Client: The target is an HTH (helix-turn-helix) domain-containing protein from a Candidatus Bathyarchaeota archaeon. The site spans helices and an adjoining loop, and the binder is a nanobody.

Target sequence: MYILRLSDLEKYILRTLSSSDKPLTCIEIARKLGIDGRKIAGKLRALKRLNYVIESDKKYSITHRGRDALLDL

Starting nanobody: QVQLVESGGGLVQVGGSLRLSCVVSGSVSSLGVMGWYRQAPGKRREMVADILGDGNTFYAGSVKGRFTISRDNAKKTSYLQMNNVKPEDTGVYYCRLFSDDDYWGQGTQVTVSS

Folding the sequences together gives this model.
Amino acid sequence: MYILRLSDLEKYILRTLSSSDKPLTCIEIARKLGIDGRKIAGKLRALKRLNYVIESDKKYSITHRGRDALLDL
Amino acid sequence: QVQLVESGGGLVQVGGSLRLSCVVSGSVSSLGVMGWYRQAPGKRREMVADILGDGNTFYAGSVKGRFTISRDNAKKTSYLQMNNVKPEDTGVYYCRLFSDDDYWGQGTQVTVSS
């Protein structure tokens, strides 16, 4: 079985969201990581397609599936 | 051009302490995530600790409670305080800067003697 692994940036995004007590915008995630927001936006779309994050009103939060993906790291 | 220079490695007795430093030189748009990794002979390089831009920290289970990562953004430096070291901590320690690109230091040897 061959499964596409999460990139390091995707892992850092999930870690940021998992440690936050509220949903975060792309800009807020970028600030917490200290990484360019343009790089964050693309990864958030990928994580959303995997159902690892959900988006509401331009804010992102981690799903149960996203937390499980962190455990597989 | 960005360079990461580790220092502070060496020989340390079991149960002792050692502090590693990593200085980032050159121009970066942001410091991003700073980390420490290690590799023992014949093993894969493994994460030891990460510290995010906001100061939030993450540790490997094998070092949690014994090692502390910190950073000084004004000095563009990360630190790894290694306490109560064990023989299993022996290896080459690499600092990492994950920012606009992925940068690695050349590594510093830590040897825990019994």
């Amino acid at each position: 079985m061959y499964i596409l692994r999460l990139s390091d940036l995707e892992k850092y995004i999930l870690r940021t969201l998992s440690s936050s007590d509220k949903p975060l915008t792309c800009i807020e995630i970028a600030r917490k990581l200290g990484i360019d927001g343009r790089k964050i936006a693309g990864k958030l779309r990928a994580l959303k397609r995997l159902n690892y994050v959900i988006e509401s009103d331009k804010k992102y939060s981690i799903t149960h599936r996203g937390r499980d993906a962190l455990l597989d790291l | 051009q960005v360079q990461l220079v580790e220092s502070g490695g060496g020989l340390v007795q079991v149960g002792g302490s050692l502090r590693l430093s990593c200085v980032v030189s050159g121009s970066v748009s942001s410091l991003g995530v700073m980390g420490w990794y290690r590799q023992a002979p014949g093993k894969r390089r493994e994460m030891v600790a990460d510290i995010l831009g906001d100061g939030n920290t993450f540790y490997a289970g094998s070092v949690k409670g014994r090692f502390t990562i910190s950073r000084d953004n004004a000095k563009k430096t990360s630190y790894l305080q290694m306490n109560n070291v064990k023989p299993e901590d022996t290896g080459v320690y690499y600092c990492r800067l994950f920012s606009d690109d992925d940068y690695w230091g050349q590594g510093t040897q830590v040897t825990v003697s019994s």

Consultant: All structures and binding changes here are computed, with no measurement to confirm them. Numbering is sequential along each chain, not by an antibody scheme. Initially, the nanobody's CDR1 loop meets target Y12 and G34, CDR2 runs across target R15, K32 and L33, and CDR3 covers target D8, L9, Y12 and I35.

Client: Tighter or looser binding after L52I, F98I and D100N?

Consultant: Looser, by prediction, so the start remains the current lead. Binder F98 lies against target D8, L9, Y12 and I35, whereas I98 reaches only Y12. Binder I52 adds contact with target K32, and N100 keeps the backbone hydrogen bond to target K39. Losing the broad ring may be the cost.

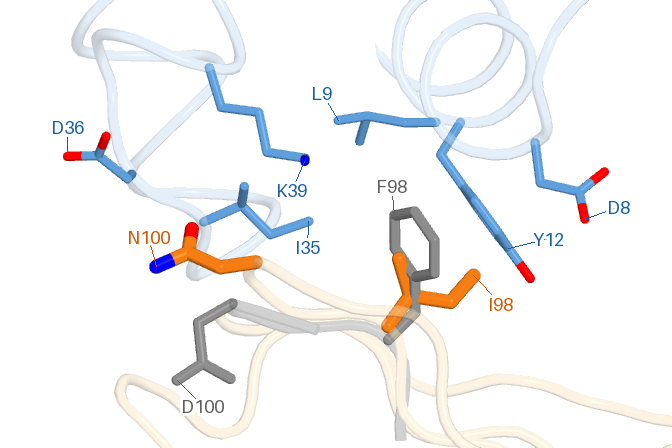
F98I and D100N near target D8, L9, Y12, I35 and K39, with old side chains gray, new ones orange and target residues blue. Only one of the repeated predictions is pictured each time, with dashes for its possible hydrogen bonds; only those that persist from model to model count as bonds in the text.

Client: Quick sanity check on S30Y: gain, loss, or wash?

Consultant: A predicted gain, making this the current lead. Binder S30 hydrogen-bonds to the target's G34 backbone, while tyrosine instead rests along G34, I35 and D36. Covering that loop apparently outweighs the lost bond.

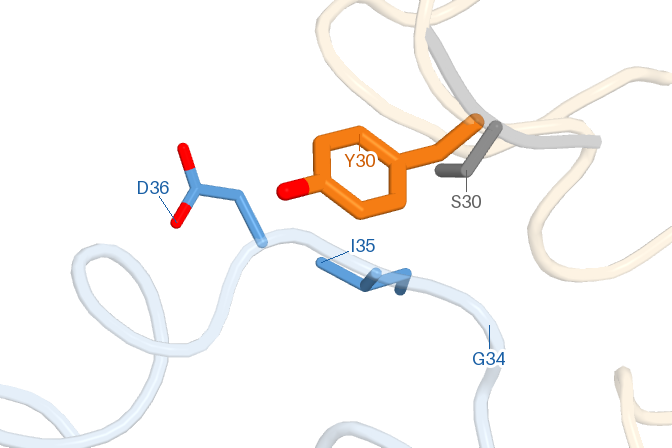
S30Y beside target G34, I35 and D36.

Client: Is the design with Y30S and F98H a stronger binder than the current lead?

Consultant: No, it is modelled as much weaker. Serine trades the loop packing back for its hydrogen bond, and binder H98 touches only target Y12. The smaller, more polar ring probably covers target L9 and I35 poorly.

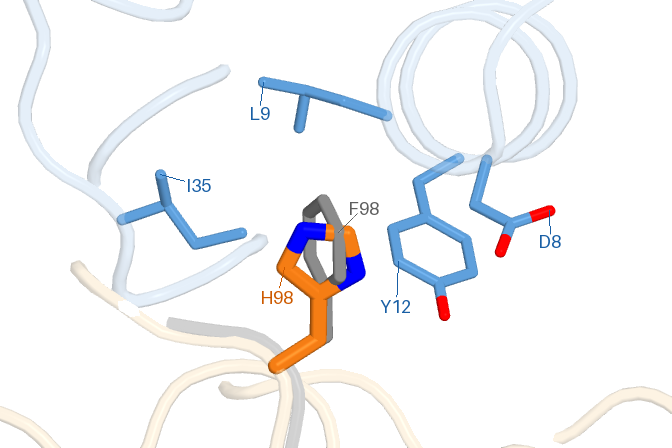
F98H beside target D8, L9, Y12 and I35.

Client: Should L52V with F98E go into affinity maturation?

Consultant: No; the pair is predicted to undermine binding severely. No reliable pose emerges, so the new contacts are unknown. Plausibly, valine offers target L33 less surface, while glutamate brings negative charge to a greasy patch beside target D8.

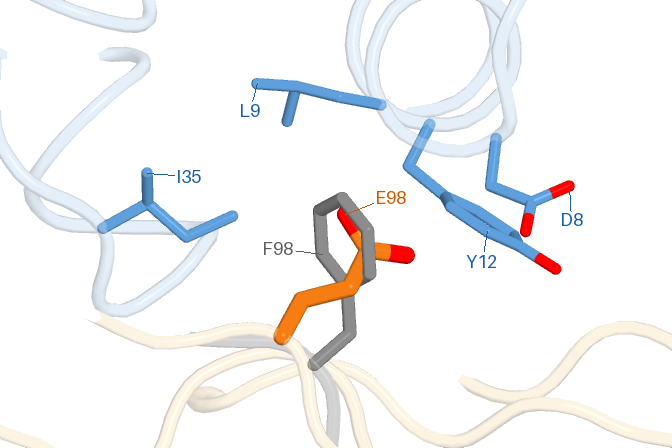
F98E with target D8, L9, Y12 and I35.

Client: Would you keep or drop Y30L with G32Y?

Consultant: Drop it; computed binding suffers badly. Binder L30 makes no lasting contact, and Y32 only grazes target L33, where glycine had a backbone hydrogen bond to target G34. Binder G53 also loses its backbone bonds, suggesting that the added bulk disturbs the close fit.

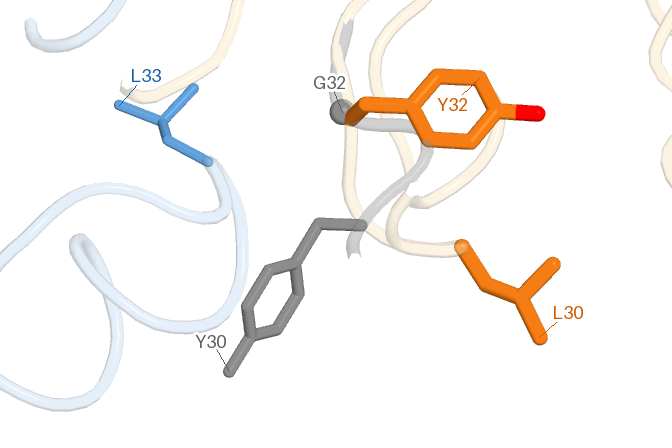
Y30L and G32Y near target L33, with the old binder laid onto the new pose.

Client: Is binding tighter or looser with F58N, F98W and D100K?

Consultant: Looser, the predictions say. Each new residue keeps its predecessor's partners, so those contacts don't explain it. Elsewhere, contacts with target R15 grow, but binder D54 loses its salt bridge to target K32, and binder N56 its hydrogen bond to target S19.

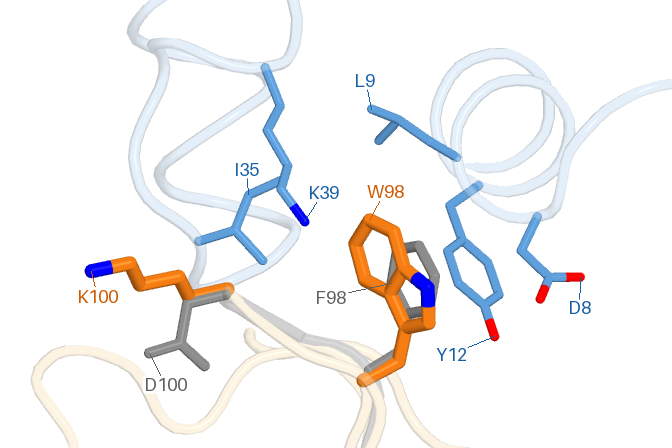
F98W and D100K beside target D8, L9, Y12, I35 and K39.

Client: Gain, loss, or wash for R96Y?

Consultant: A large predicted loss. Binder R96 forms a salt bridge with target D8 and a hydrogen bond with target Y12, while the tyrosine design has no dependable pose. This lone replacement suggests that the charge pairing matters.

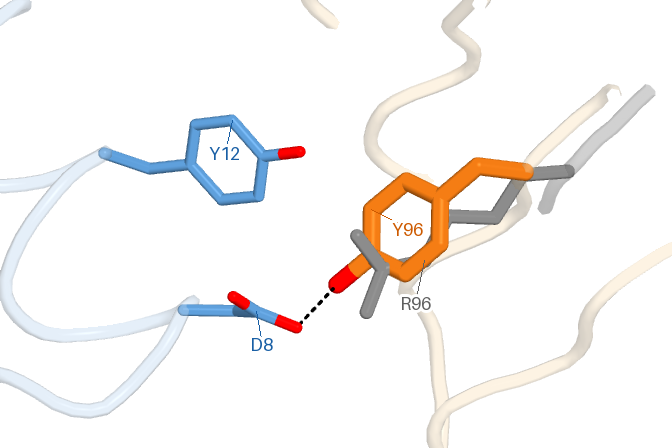
R96Y with target D8 and Y12.

Client: Do L31Q and D54L make a stronger binder?

Consultant: No, a far weaker one is expected. Binder position 31 stays marginal. Binder L54 keeps the backbone bond to target K32 but cannot form aspartate's salt bridge, a likely cost. Binder R96 also loses its bond to target Y12.

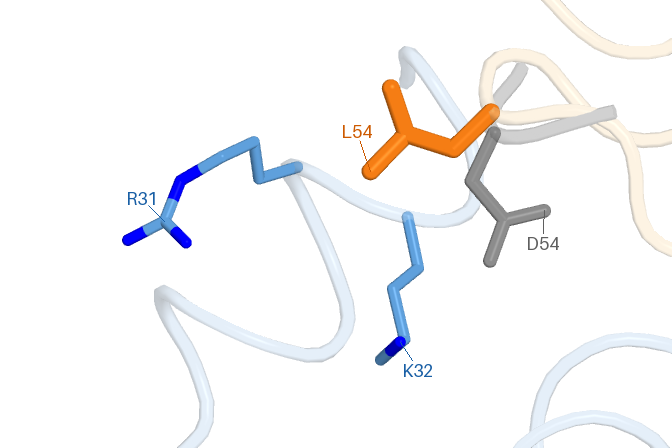
D54L beside target R31 and K32.

Client: Do V28I and G53N belong in affinity maturation?

Consultant: Yes; they are predicted to boost binding, and join Y30 in the current lead. Binder N53 keeps glycine's backbone bond to target K32, trades the one to L33 for packing against L33 and G34, and hydrogen-bonds to the target's R31 backbone. Binder position 28 has no stable contact either way, so N53 seems the likelier contributor, though no design isolates it.

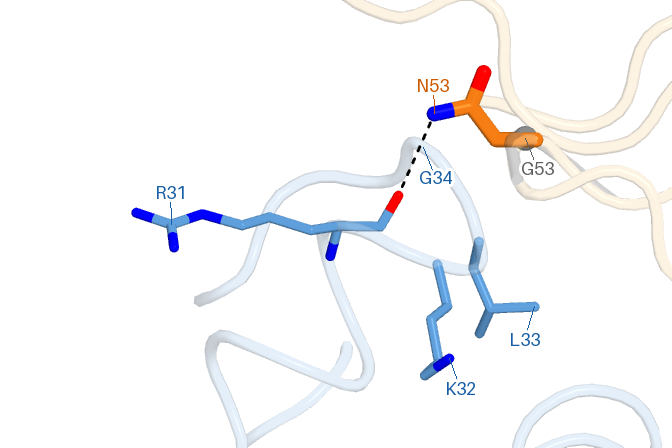
G53N beside target R31, K32, L33 and G34.

Client: Keep or drop the design with Y30N, L31A and L52F?

Consultant: Keep it; modelled binding improves, and it becomes the current lead. Binder L52 meets only target L33, whereas F52 spans Y12, R15 and L33. Binder N30 retains just target I35, and A31 still only brushes target G34. The ring's reach may offset packing lost here and elsewhere, but the three replacements share the result.

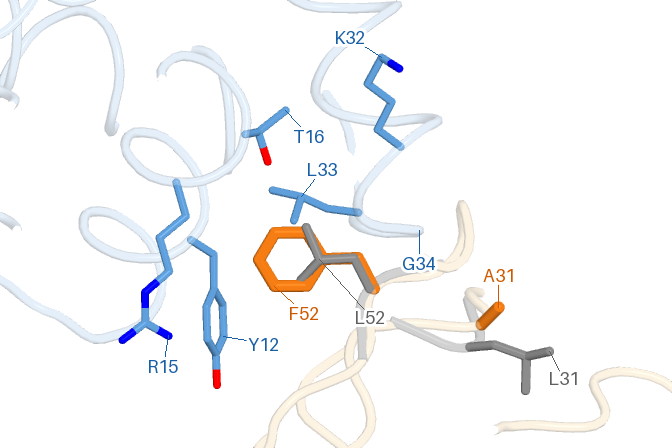
L52F and L31A near target Y12, R15, L33 and G34.

Client: Tighter or looser after N53E and N56D?

Consultant: Much looser, as computed. Binder E53 loses asparagine's hold on target R31 through G34. Binder D56 swaps a hydrogen bond to target S19 for a salt bridge with target K32, which loses its backbone bond to binder D54. A new charge pair apparently cannot replace that backbone fit.

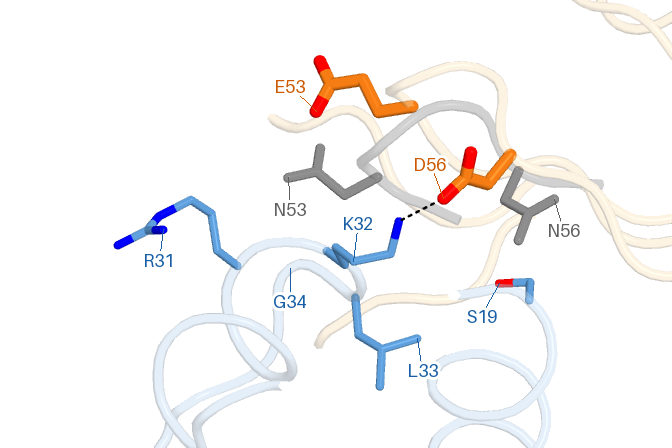
N53E and N56D near target S19 and R31 through G34.

Client: A quick check on F52Y with F98H: gain, loss, or wash?

Consultant: A predicted loss. Binder Y52 gains a hydrogen bond to the target's Y12 backbone but leaves R15, and binder H98 gives up target L9 and I35. Either reduction in packing could be responsible.

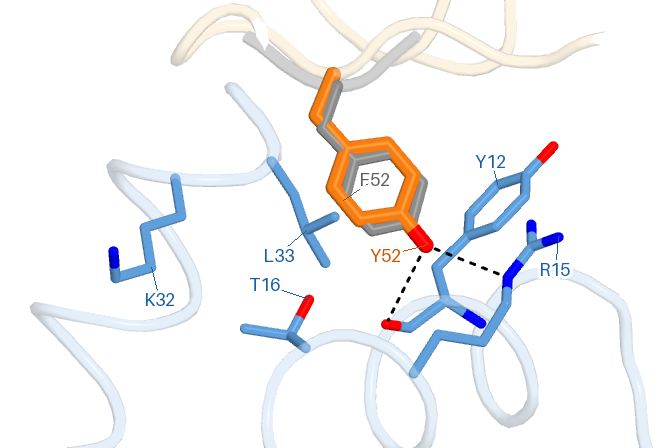
F52Y beside target Y12, R15 and L33.

Client: Is the design with G32I, F58L and R96K stronger than the current lead?

Consultant: No, it is predicted to be much weaker. Binder K96 retains arginine's partners, and L58 adds target L70 and L73, but the pose shifts. Binder I32 lacks glycine's bond to target G34, and binder N53 loses its bonds to target R31 and K32. Bulk at position 32 may again be the trouble.

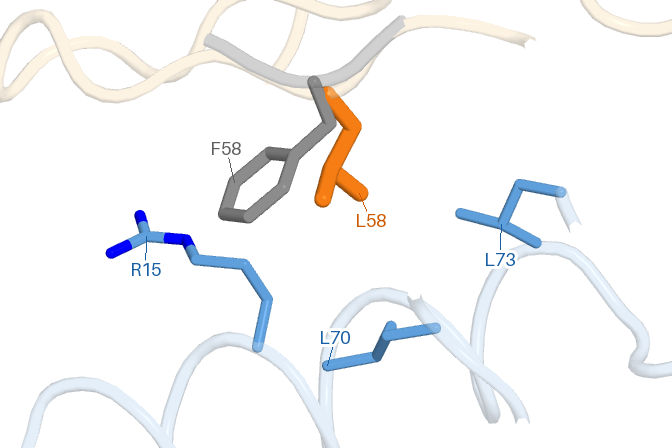
F58L near target R15, L70 and L73, with the old binder laid onto the new pose.

Client: Should V33L and F58E go forward for maturation?

Consultant: No; they are expected to weaken binding greatly. Binder V33 touches target Y12 and L33, while leucine keeps only Y12. Binder E58 replaces packing against target R15 with a salt bridge, and binder F52 loses target Y12 and R15. The lost packing seems to dominate.

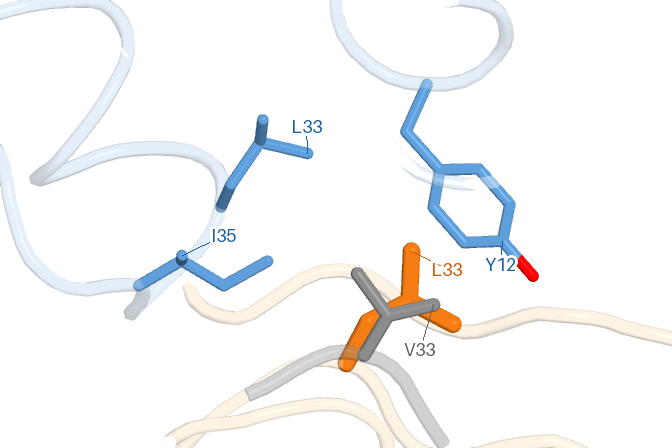
V33L beside target Y12, L33 and I35.

Client: Would you keep V33F by itself?

Consultant: Drop it; predicted binding suffers heavily. No trustworthy pose emerges, but valine's place against target Y12 and L33 is probably too cramped for a ring.

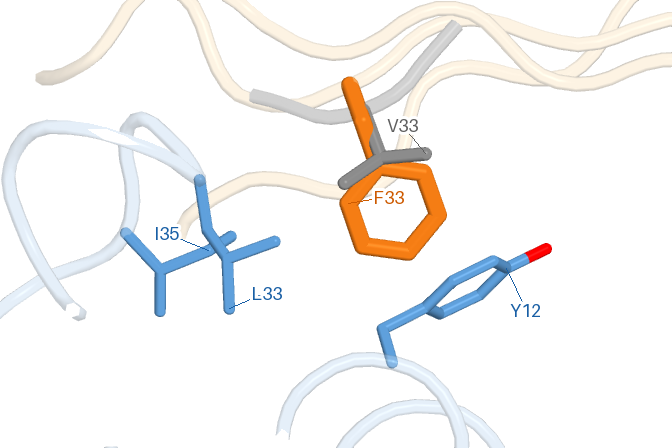
V33F with target Y12, L33 and I35.

Client: Tighter or looser with R96Y, now on the current lead?

Consultant: Far looser again in the predictions. The design has no credible pose, consistent with a need for arginine's links to target D8 and Y12.

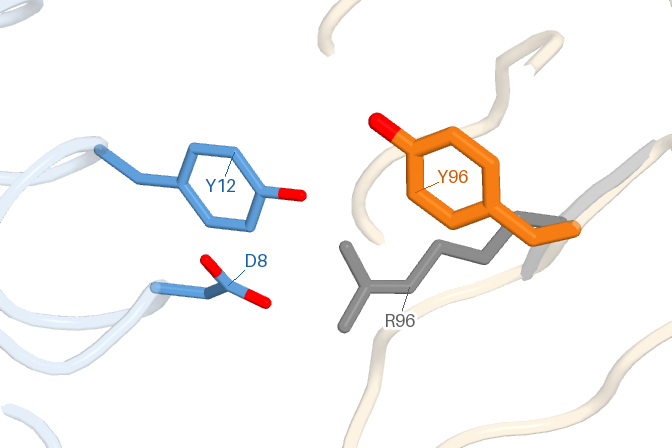
R96Y near target D8 and Y12, with the variant laid onto the earlier design's pose.

Client: Gain, loss, or wash for G32N, V33I and R96L?

Consultant: A large computed loss. The original residues engage target G34, Y12, L33 and D8, but this design cannot be placed reliably. Crowding and the lost charge are both plausible causes.

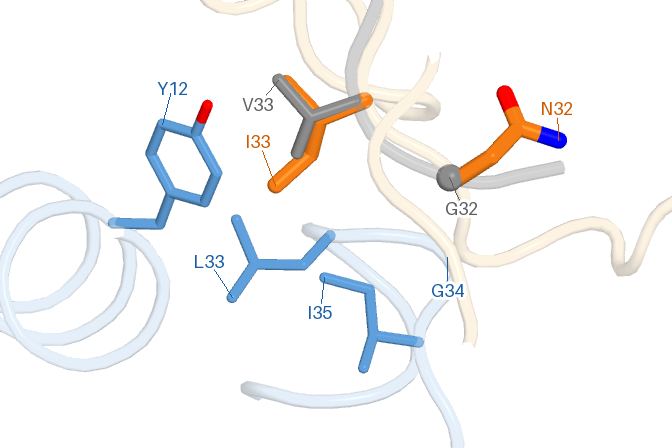
V33I and G32N near target Y12, L33, G34 and I35, with the variant laid onto the earlier design's pose.

Client: Which design is best overall?

Consultant: The one carrying V28I, S30N, L31A, L52F and G53N, predicted to bind far better than the start.

Its sequence: QVQLVESGGGLVQVGGSLRLSCVVSGSISNAGVMGWYRQAPGKRREMVADIFNDGNTFYAGSVKGRFTISRDNAKKTSYLQMNNVKPEDTGVYYCRLFSDDDYWGQGTQVTVSS

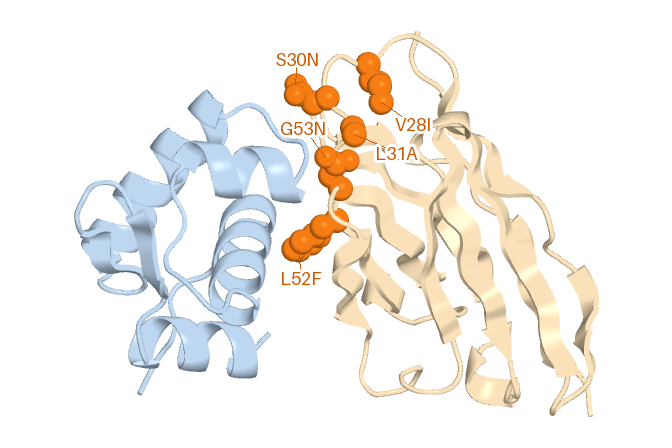
The whole final complex, target pale blue and binder pale orange, with side chains that differ from the start as orange spheres.

Client: What does this target want from a binder?

Consultant: The predictions favor phenylalanines at binder positions 52 and 98, with a compact V33, covering target L9, Y12, L33 and I35. They favor backbone hydrogen bonds from binder G32, N53 and D54 to the target stretch from R31 to G34. Around that core, binder R96 pairs with target D8, D54 with target K32, and D50 with target R15, against which binder F58 also rests.

They disfavor larger side chains at binder positions 32 and 33, uncharged ones at 96, smaller or polar ones at 98, and new salt bridges gained at the expense of packing or backbone bonds. The warnings against V33F and R96Y are firmest, since the others come from combined replacements.